The target is a Gcp-like domain-containing protein from the Parcubacteria group, and the sequence used here may represent only one of its domains. The binder is a nanobody of 120 residues, numbered sequentially along the chain rather than by an antibody scheme.

Target sequence: MILCIDTTQKEKLEVRIYDSRREQSDMISVPFFCNESELLLKTIDDILKKNTLQKPQGIIVVKGATGRFSRIRLGVTITNALGFAWDVPVFGILQNEEIESAVHTISESAGFEAPVIPVYDKEPNVI

Starting nanobody: QVQLQESGGGLVQAGGSLRLSCAASGSIDRIILMGWYRQAPGKEREQVAGIYIRDFPGYADSVKGRFTISRDNDTVYLQMNSLKPEDTAVYYCAASGVYSGGNGKPDTYWGQGTQVTVSS

Co-folded model of the target and the binder:
Amino acid sequence: MILCIDTTQKEKLEVRIYDSRREQSDMISVPFFCNESELLLKTIDDILKKNTLQKPQGIIVVKGATGRFSRIRLGVTITNALGFAWDVPVFGILQNEEIESAVHTISESAGFEAPVIPVYDKEPNVI
Amino acid sequence: QVQLQESGGGLVQAGGSLRLSCAASGSIDRIILMGWYRQAPGKEREQVAGIYIRDFPGYADSVKGRFTISRDNDTVYLQMNSLKPEDTAVYYCAASGVYSGGNGKPDTYWGQGTQVTVSS
């Protein structure tokens, strides 16, 4: 089971579960609200419990490039922390990339090796 | 469909208290997050407080320590203490969140709003 985290949308966060057939088997979609980091952690806990999982086999996160800096950072930071704590692989995708190929790629990995680095579409290019 | 009915608004002097209630009915088994928003004249609607289905509350910085959100079954409450003229707004109950295999936008249901007026 692969966990996918998307905090880059304007109105909502989403968490998804991909099964051993590399198909989406569950999703929670929740509007952003106060205490966004606590909301994300609670949503992850809920979807794992619903699927009778203590941890996923890997985590995919949308690392950018469009969206609020703080929300892109939220998803990436939580993914890296959980990947390290669970010793599972993590993988970043952009909003325009195919999730299914990332699910395939991460399924071939065994443990946490390197953190996902966020991508921002409005990085400073002056001064 | 989910129906939301707010109550408890009114006129109060600065420093006073009000308690808002929001009762949810209809197809409520899919609601994950309930909360309160407010909109003052000439301003955009803003989040005030929310509660995740099991008792995880969150607050806007402007109301922390003064407002308390709580939930009893399908009714959510907002206890508003130490009210200020800046708290004057229409307060809207909202309910949202979906367990789904679909990839649609989150369903968000809104109440009709209740006026809170804080006089100085």

The site on the target comprises a strand from Met27 to Pro31, the strand residues Lys12 and Glu14, a loop from Phe32 to Asn35, and a helical face bearing Glu38, Leu39, Lys42, Thr43 and Asp46. Every structure described here, like every gain, loss or lack of change, is estimated by computation and not measured. The starting nanobody is the initial baseline. It cannot be placed reliably on the target, so no contacts can be assigned to its residues.

The first design carries G102L, replacing a flexible glycine in CDR3. Predicted affinity decreases, and the binding mode stays unresolved, so contacts offer no explanation.

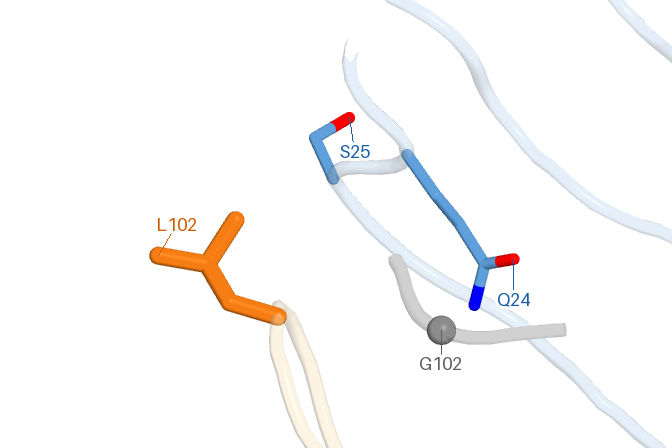
G102L near target Gln24 and Ser25, with the old binder overlaid on the new pose, the old side chain gray, the new one orange and target residues blue. Here and below, any dashes link polar atoms that lie close in one sampled model; only those that persist from model to model count as bonds in the text.

G50R introduces a long, charged side chain in place of a CDR2 glycine. This design underperforms in silico and also lacks a dependable pose. The position may have little room for arginine.

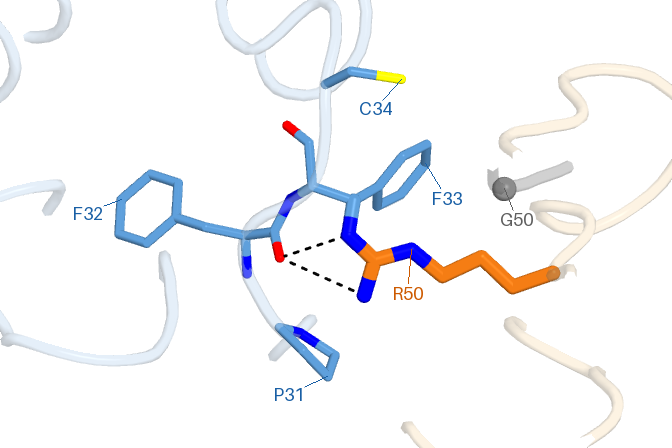
G50R with target Pro31, Phe32, Phe33 and Cys34.

Also in CDR2, Y52K exchanges an aromatic ring for a flexible cation. Predicted affinity falls, with the nanobody's placement still uncertain.

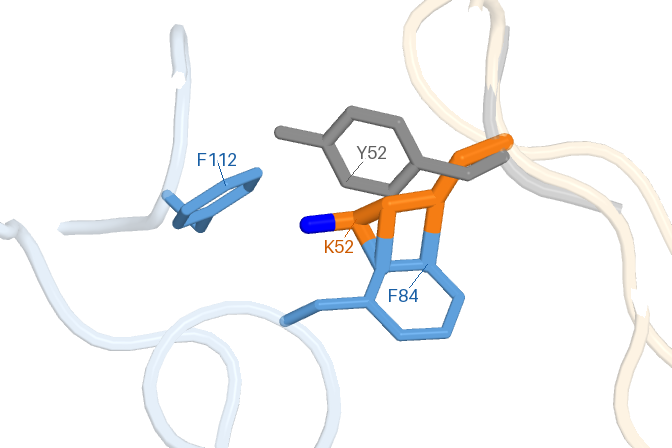
Y52K with target Phe84 and Phe112, the old binder overlaid on the new pose.

F56R replaces another CDR2 aromatic residue with a positive charge. The result is a decrease in predicted affinity. No reliable pose emerges, although the loss of a flat nonpolar surface is a plausible cause.

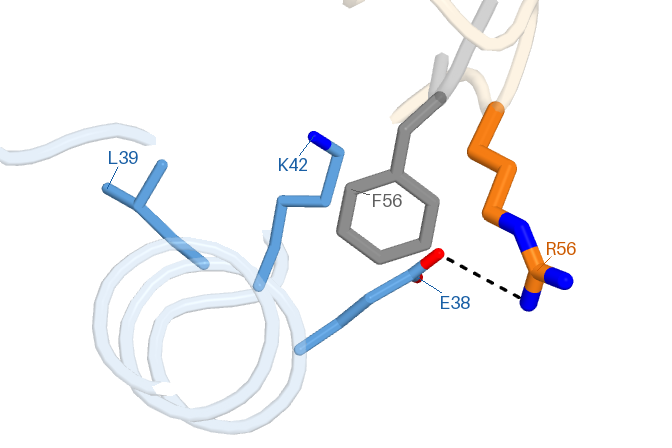
F56R with target Glu38, Leu39 and Lys42.

In CDR3, N103R turns a small amide into a larger, charged group. Predicted affinity is essentially unchanged and the pose remains undefined, so the mutation is not retained.

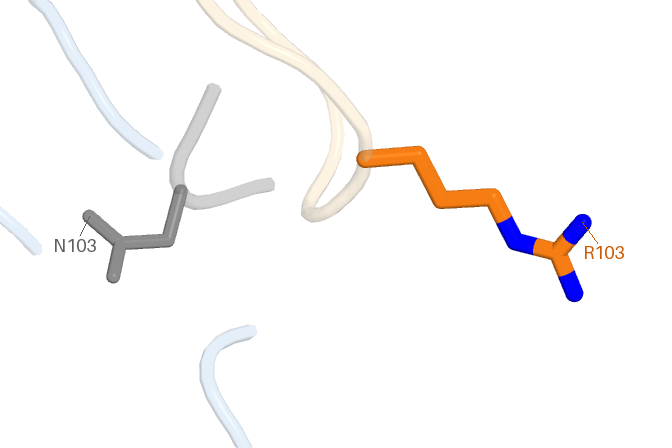
N103R, with the old binder overlaid on the new pose and no target residue close enough to draw.

Y52R substitutes arginine for the CDR2 tyrosine. The design underperforms in silico, again without a settled pose. Since lysine fares similarly, a positive charge appears to be a poor substitute for this ring.

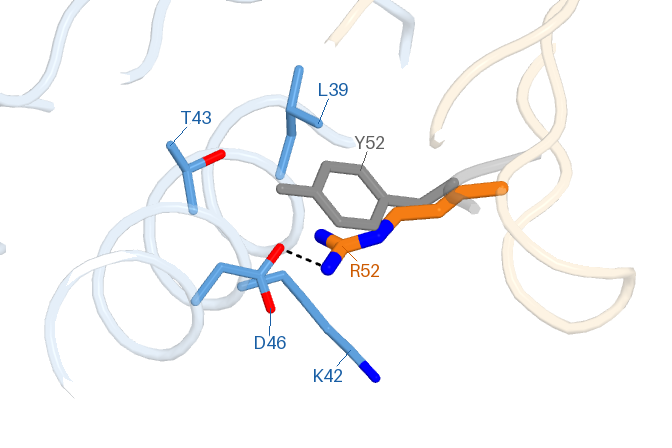
Y52R with target Leu39, Lys42, Thr43 and Asp46.

G102Q puts a polar side chain on the CDR3 glycine. Predicted affinity decreases, and no trustworthy interface appears. In this background, neither leucine nor glutamine matches glycine, perhaps because both restrict the loop.

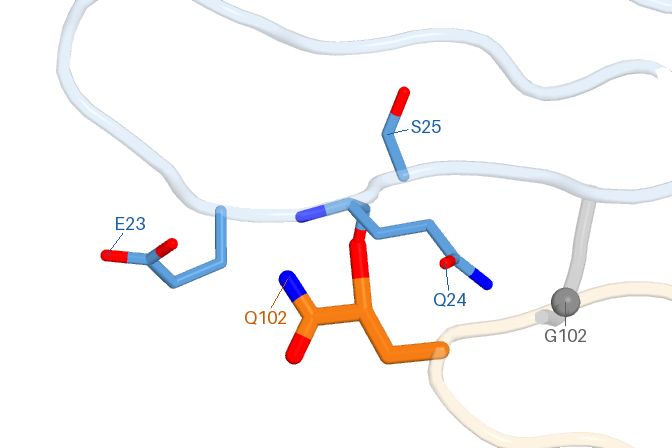
G102Q with target Glu23, Gln24 and Ser25, the old binder overlaid on the new pose.

P106I replaces a CDR3 proline, likewise without assignable contacts, with a branched hydrophobic residue. Predicted affinity increases, and this design becomes the baseline. The complex now has a well-defined pose, in which Ile106 rests against target Lys12, Ser29, Val30 and Pro31. Isoleucine probably suits the nonpolar parts of this strand surface, and removing proline may also free the loop to approach it.

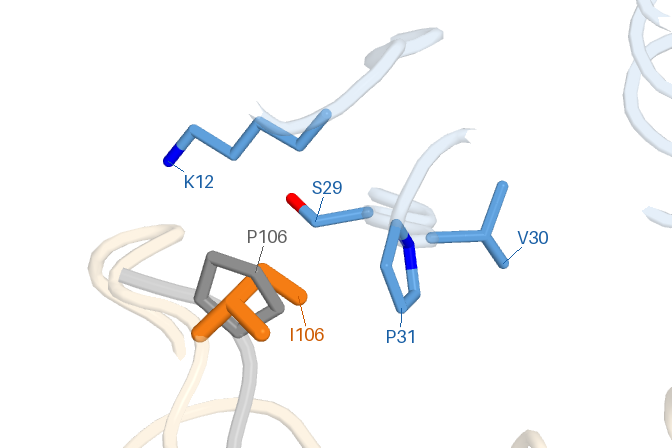
P106I with target Lys12, Ser29, Val30 and Pro31.

L33M alters a CDR1 leucine that lies against target Pro31 and Phe33. The design performs about as well as the baseline in silico and is not adopted. Methionine keeps the same partners, suggesting that either hydrophobic side chain can cover this patch.

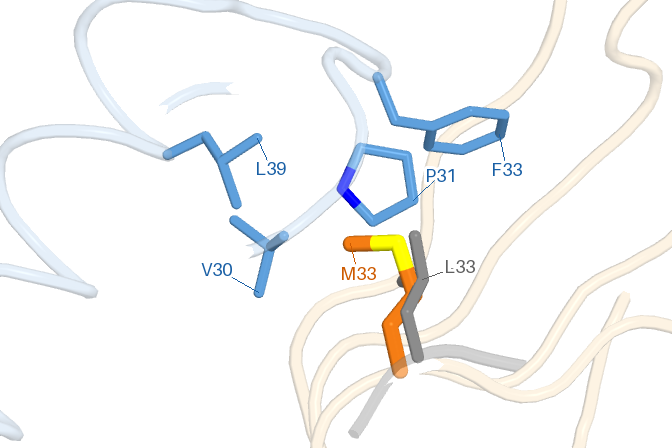
L33M with target Val30, Pro31, Phe33 and Leu39.

The next design combines G58L in CDR2 with G102L in CDR3. Gly58 only grazes target Phe33, Cys34 and Asn35, while Gly102 makes marginal contact with target Gln24 and Met27. Predicted affinity increases greatly, and both mutations enter the baseline.

Leu58 nestles against target Phe33, Asn35 and Leu39, whereas Leu102 has no persistent partner. The binder's Gln47 also comes to rest on target Cys34, and its Tyr59 backbone gains a hydrogen bond to target Asn35. Filling the space between the target's loop and helix is an attractive explanation, particularly as G102L alone underperforms in the starting background. G58L is not tested alone, however, so the gain belongs to the pair.

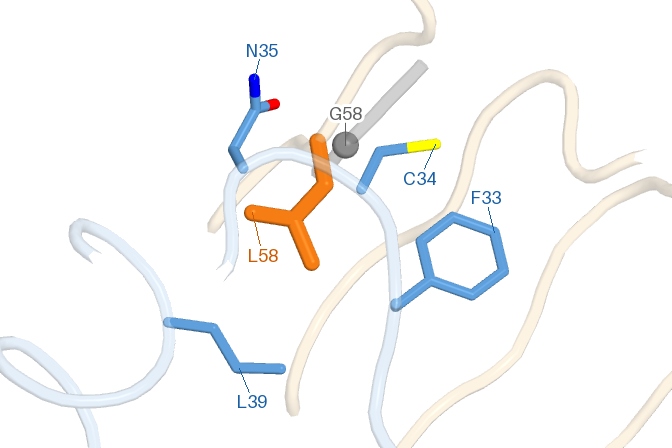
G58L with target Phe33, Cys34, Asn35 and Leu39.

S96R and G104R together add positive charge to CDR3. Ser96 sits against target Pro31, and the Gly104 backbone forms hydrogen bonds with target Lys12 and Ser29. The design underperforms in silico by a wide margin.

Arg96 still meets Pro31 and bonds to the backbone of target Phe32. Arg104 keeps the backbone bond to Lys12 and leans on target Met27, but loses the bond to Ser29. Elsewhere, the binder's Leu33, Gln47 and Tyr52 lose their packing against target Pro31, Cys34 and Asp46, respectively. Its Ile32 and Val98 gain contact with Pro31 and Ser29, and Tyr52 bonds to target Thr43. The bulky cations seem to shift the whole interface, though neither can be blamed individually.

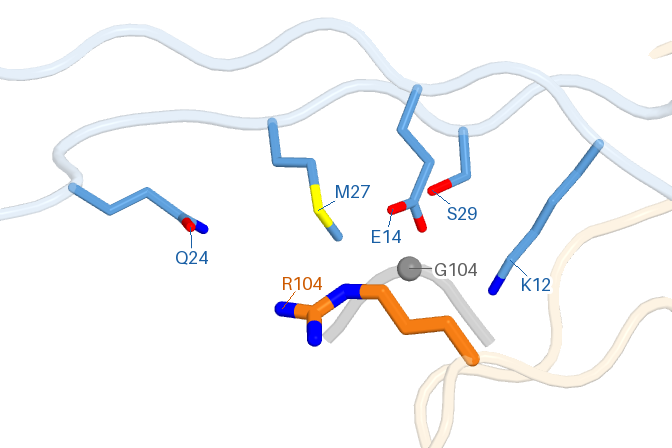
G104R with target Lys12, Glu14, Gln24, Met27 and Ser29.

S96F places an aromatic ring at the same serine, whose partner is target Pro31. Predicted affinity rises, and the mutation is carried forward. Phe96 retains that partner, while the binder's Ile32 loses contact with target Val30. Aromatic rings stack well against proline, so the gain probably reflects fuller coverage of Pro31 than serine can offer.

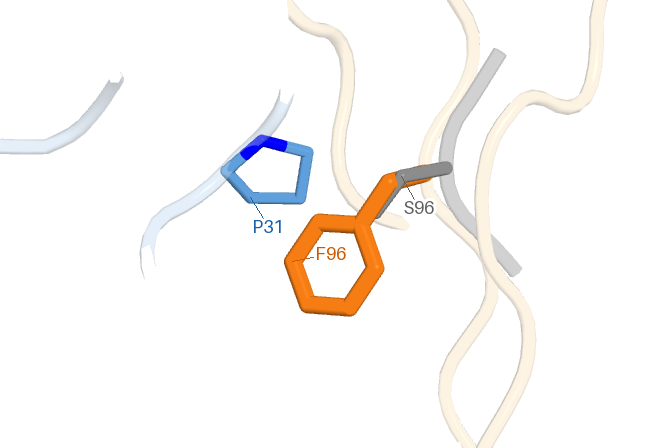
S96F with target Pro31.

G50V adds a branched side chain to the CDR2 glycine that lightly brushes target Phe33. Predicted affinity decreases sharply, and the nanobody can no longer be positioned with confidence. Taken with G50R, this suggests that glycine leaves room for the target's phenylalanine or supports a local conformation that larger residues disturb.

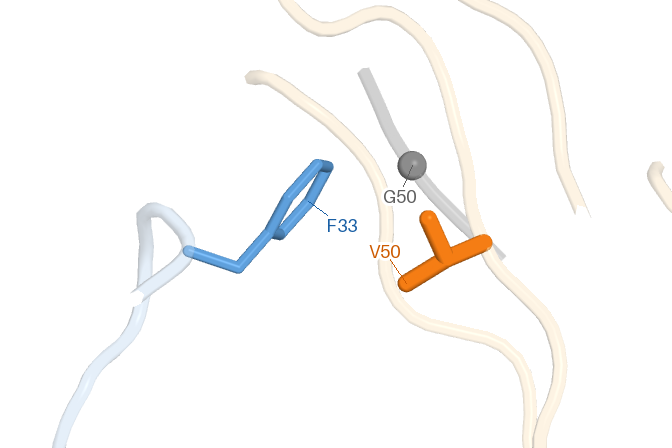
G50V with target Phe33.

V98Q and G101R are next combined in CDR3. Val98 has only a slight contact with target Ser29, and Gly101 has no lasting one. This design underperforms the baseline in silico. Neither new side chain engages the target consistently. Although the binder's Tyr99 gains contact with target Lys12, its Gly104 loses the backbone bond to that lysine and its Leu33 leaves target Pro31. A rearranged CDR3 may be responsible.

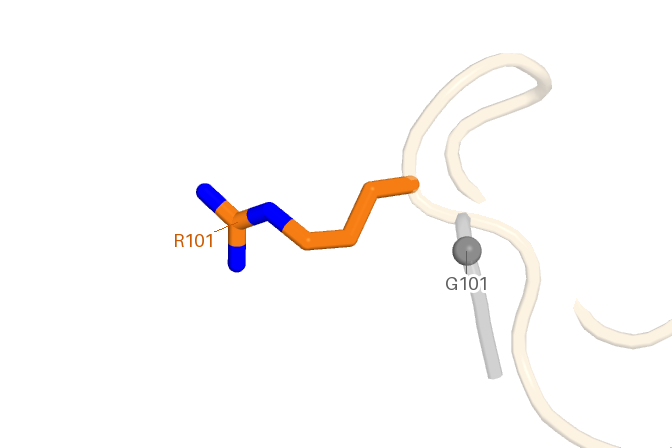
G101R, with the old binder overlaid on the new pose and no target residue close enough to draw.

V98Q is then made alone, replacing the valine at the edge of target Ser29. Predicted affinity holds about level, and the baseline stands. Gln98 forms hydrogen bonds to the backbone of target Met27 and Ser29 and lies against Ile28, while the binder's Ile32 regains target Val30. These bonds may merely repay the cost of removing water from the polar groups. The comparison implicates G101R, alone or in combination with V98Q, in the preceding decrease.

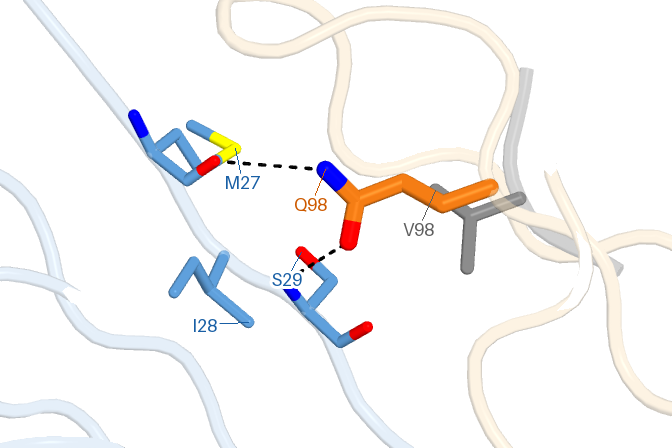
V98Q with target Met27, Ile28 and Ser29.

Y59Q changes the CDR2 tyrosine whose backbone bonds to target Asn35. There is no appreciable change in predicted affinity, and tyrosine is kept. Gln59 preserves the bond, as expected of an interaction made by the main chain.

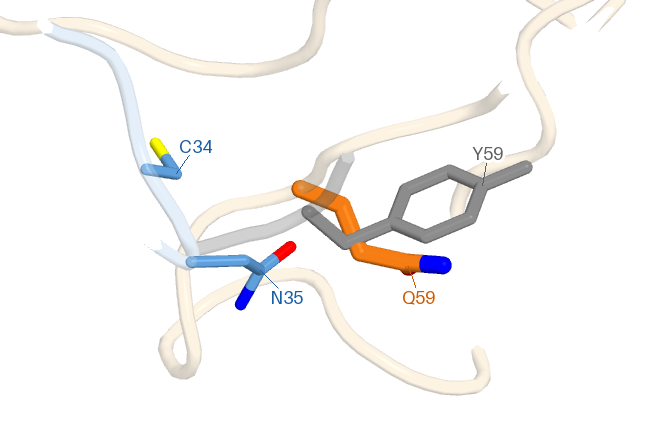
Y59Q with target Cys34 and Asn35.

The best design overall carries G58L, S96F, G102L and P106I. It far outperforms the starting nanobody in silico and has a confidently modelled interface.

Final nanobody: QVQLQESGGGLVQAGGSLRLSCAASGSIDRIILMGWYRQAPGKEREQVAGIYIRDFPLYADSVKGRFTISRDNDTVYLQMNSLKPEDTAVYYCAAFGVYSGLNGKIDTYWGQGTQVTVSS

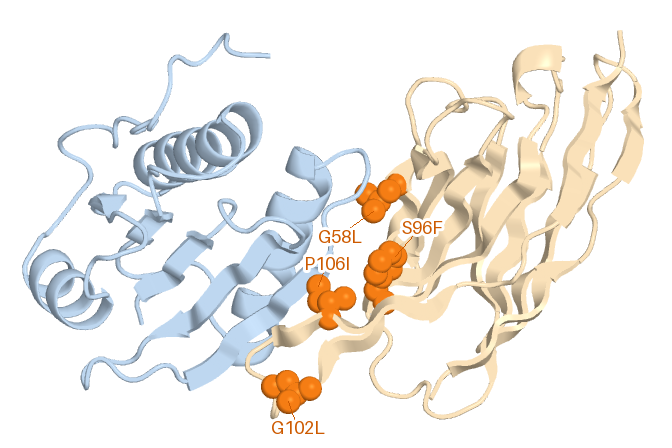
The final complex, with the target pale blue, the binder pale orange and the side chains that differ from the start shown as orange spheres.

For this target, the predictions favor nonpolar coverage of the strand and the adjoining loop. On the binder, this means a branched hydrophobic residue at position 106 against target Lys12 and Ser29 to Pro31, an aromatic ring at 96 over Pro31, and leucine or methionine at 33 against Pro31 and Phe33. Leu58, favored together with Leu102, spans target Phe33 and Leu39, and the framework residue Tyr37 also meets Phe33. The target's helix is covered by binder aromatics, with Tyr52 against Leu39, Lys42 and Asp46 and Phe56 against Glu38 and Lys42. Modelled hydrogen bonds complete the interface, linking binder Tyr52 to Asp46, Gln47 to the backbone of Phe32 and Cys34, and the backbones of Tyr59 and Gly104 to Asn35 and Lys12, respectively.

Glutamine is tolerated at binder position 59 or 98, but brings no predicted benefit. The predictions argue against enlarging Gly50 and against trading Tyr52 or Phe56 for a cation. They also disfavor the CDR3 designs with arginine at 96 and 104 together, or at 101 alongside Gln98.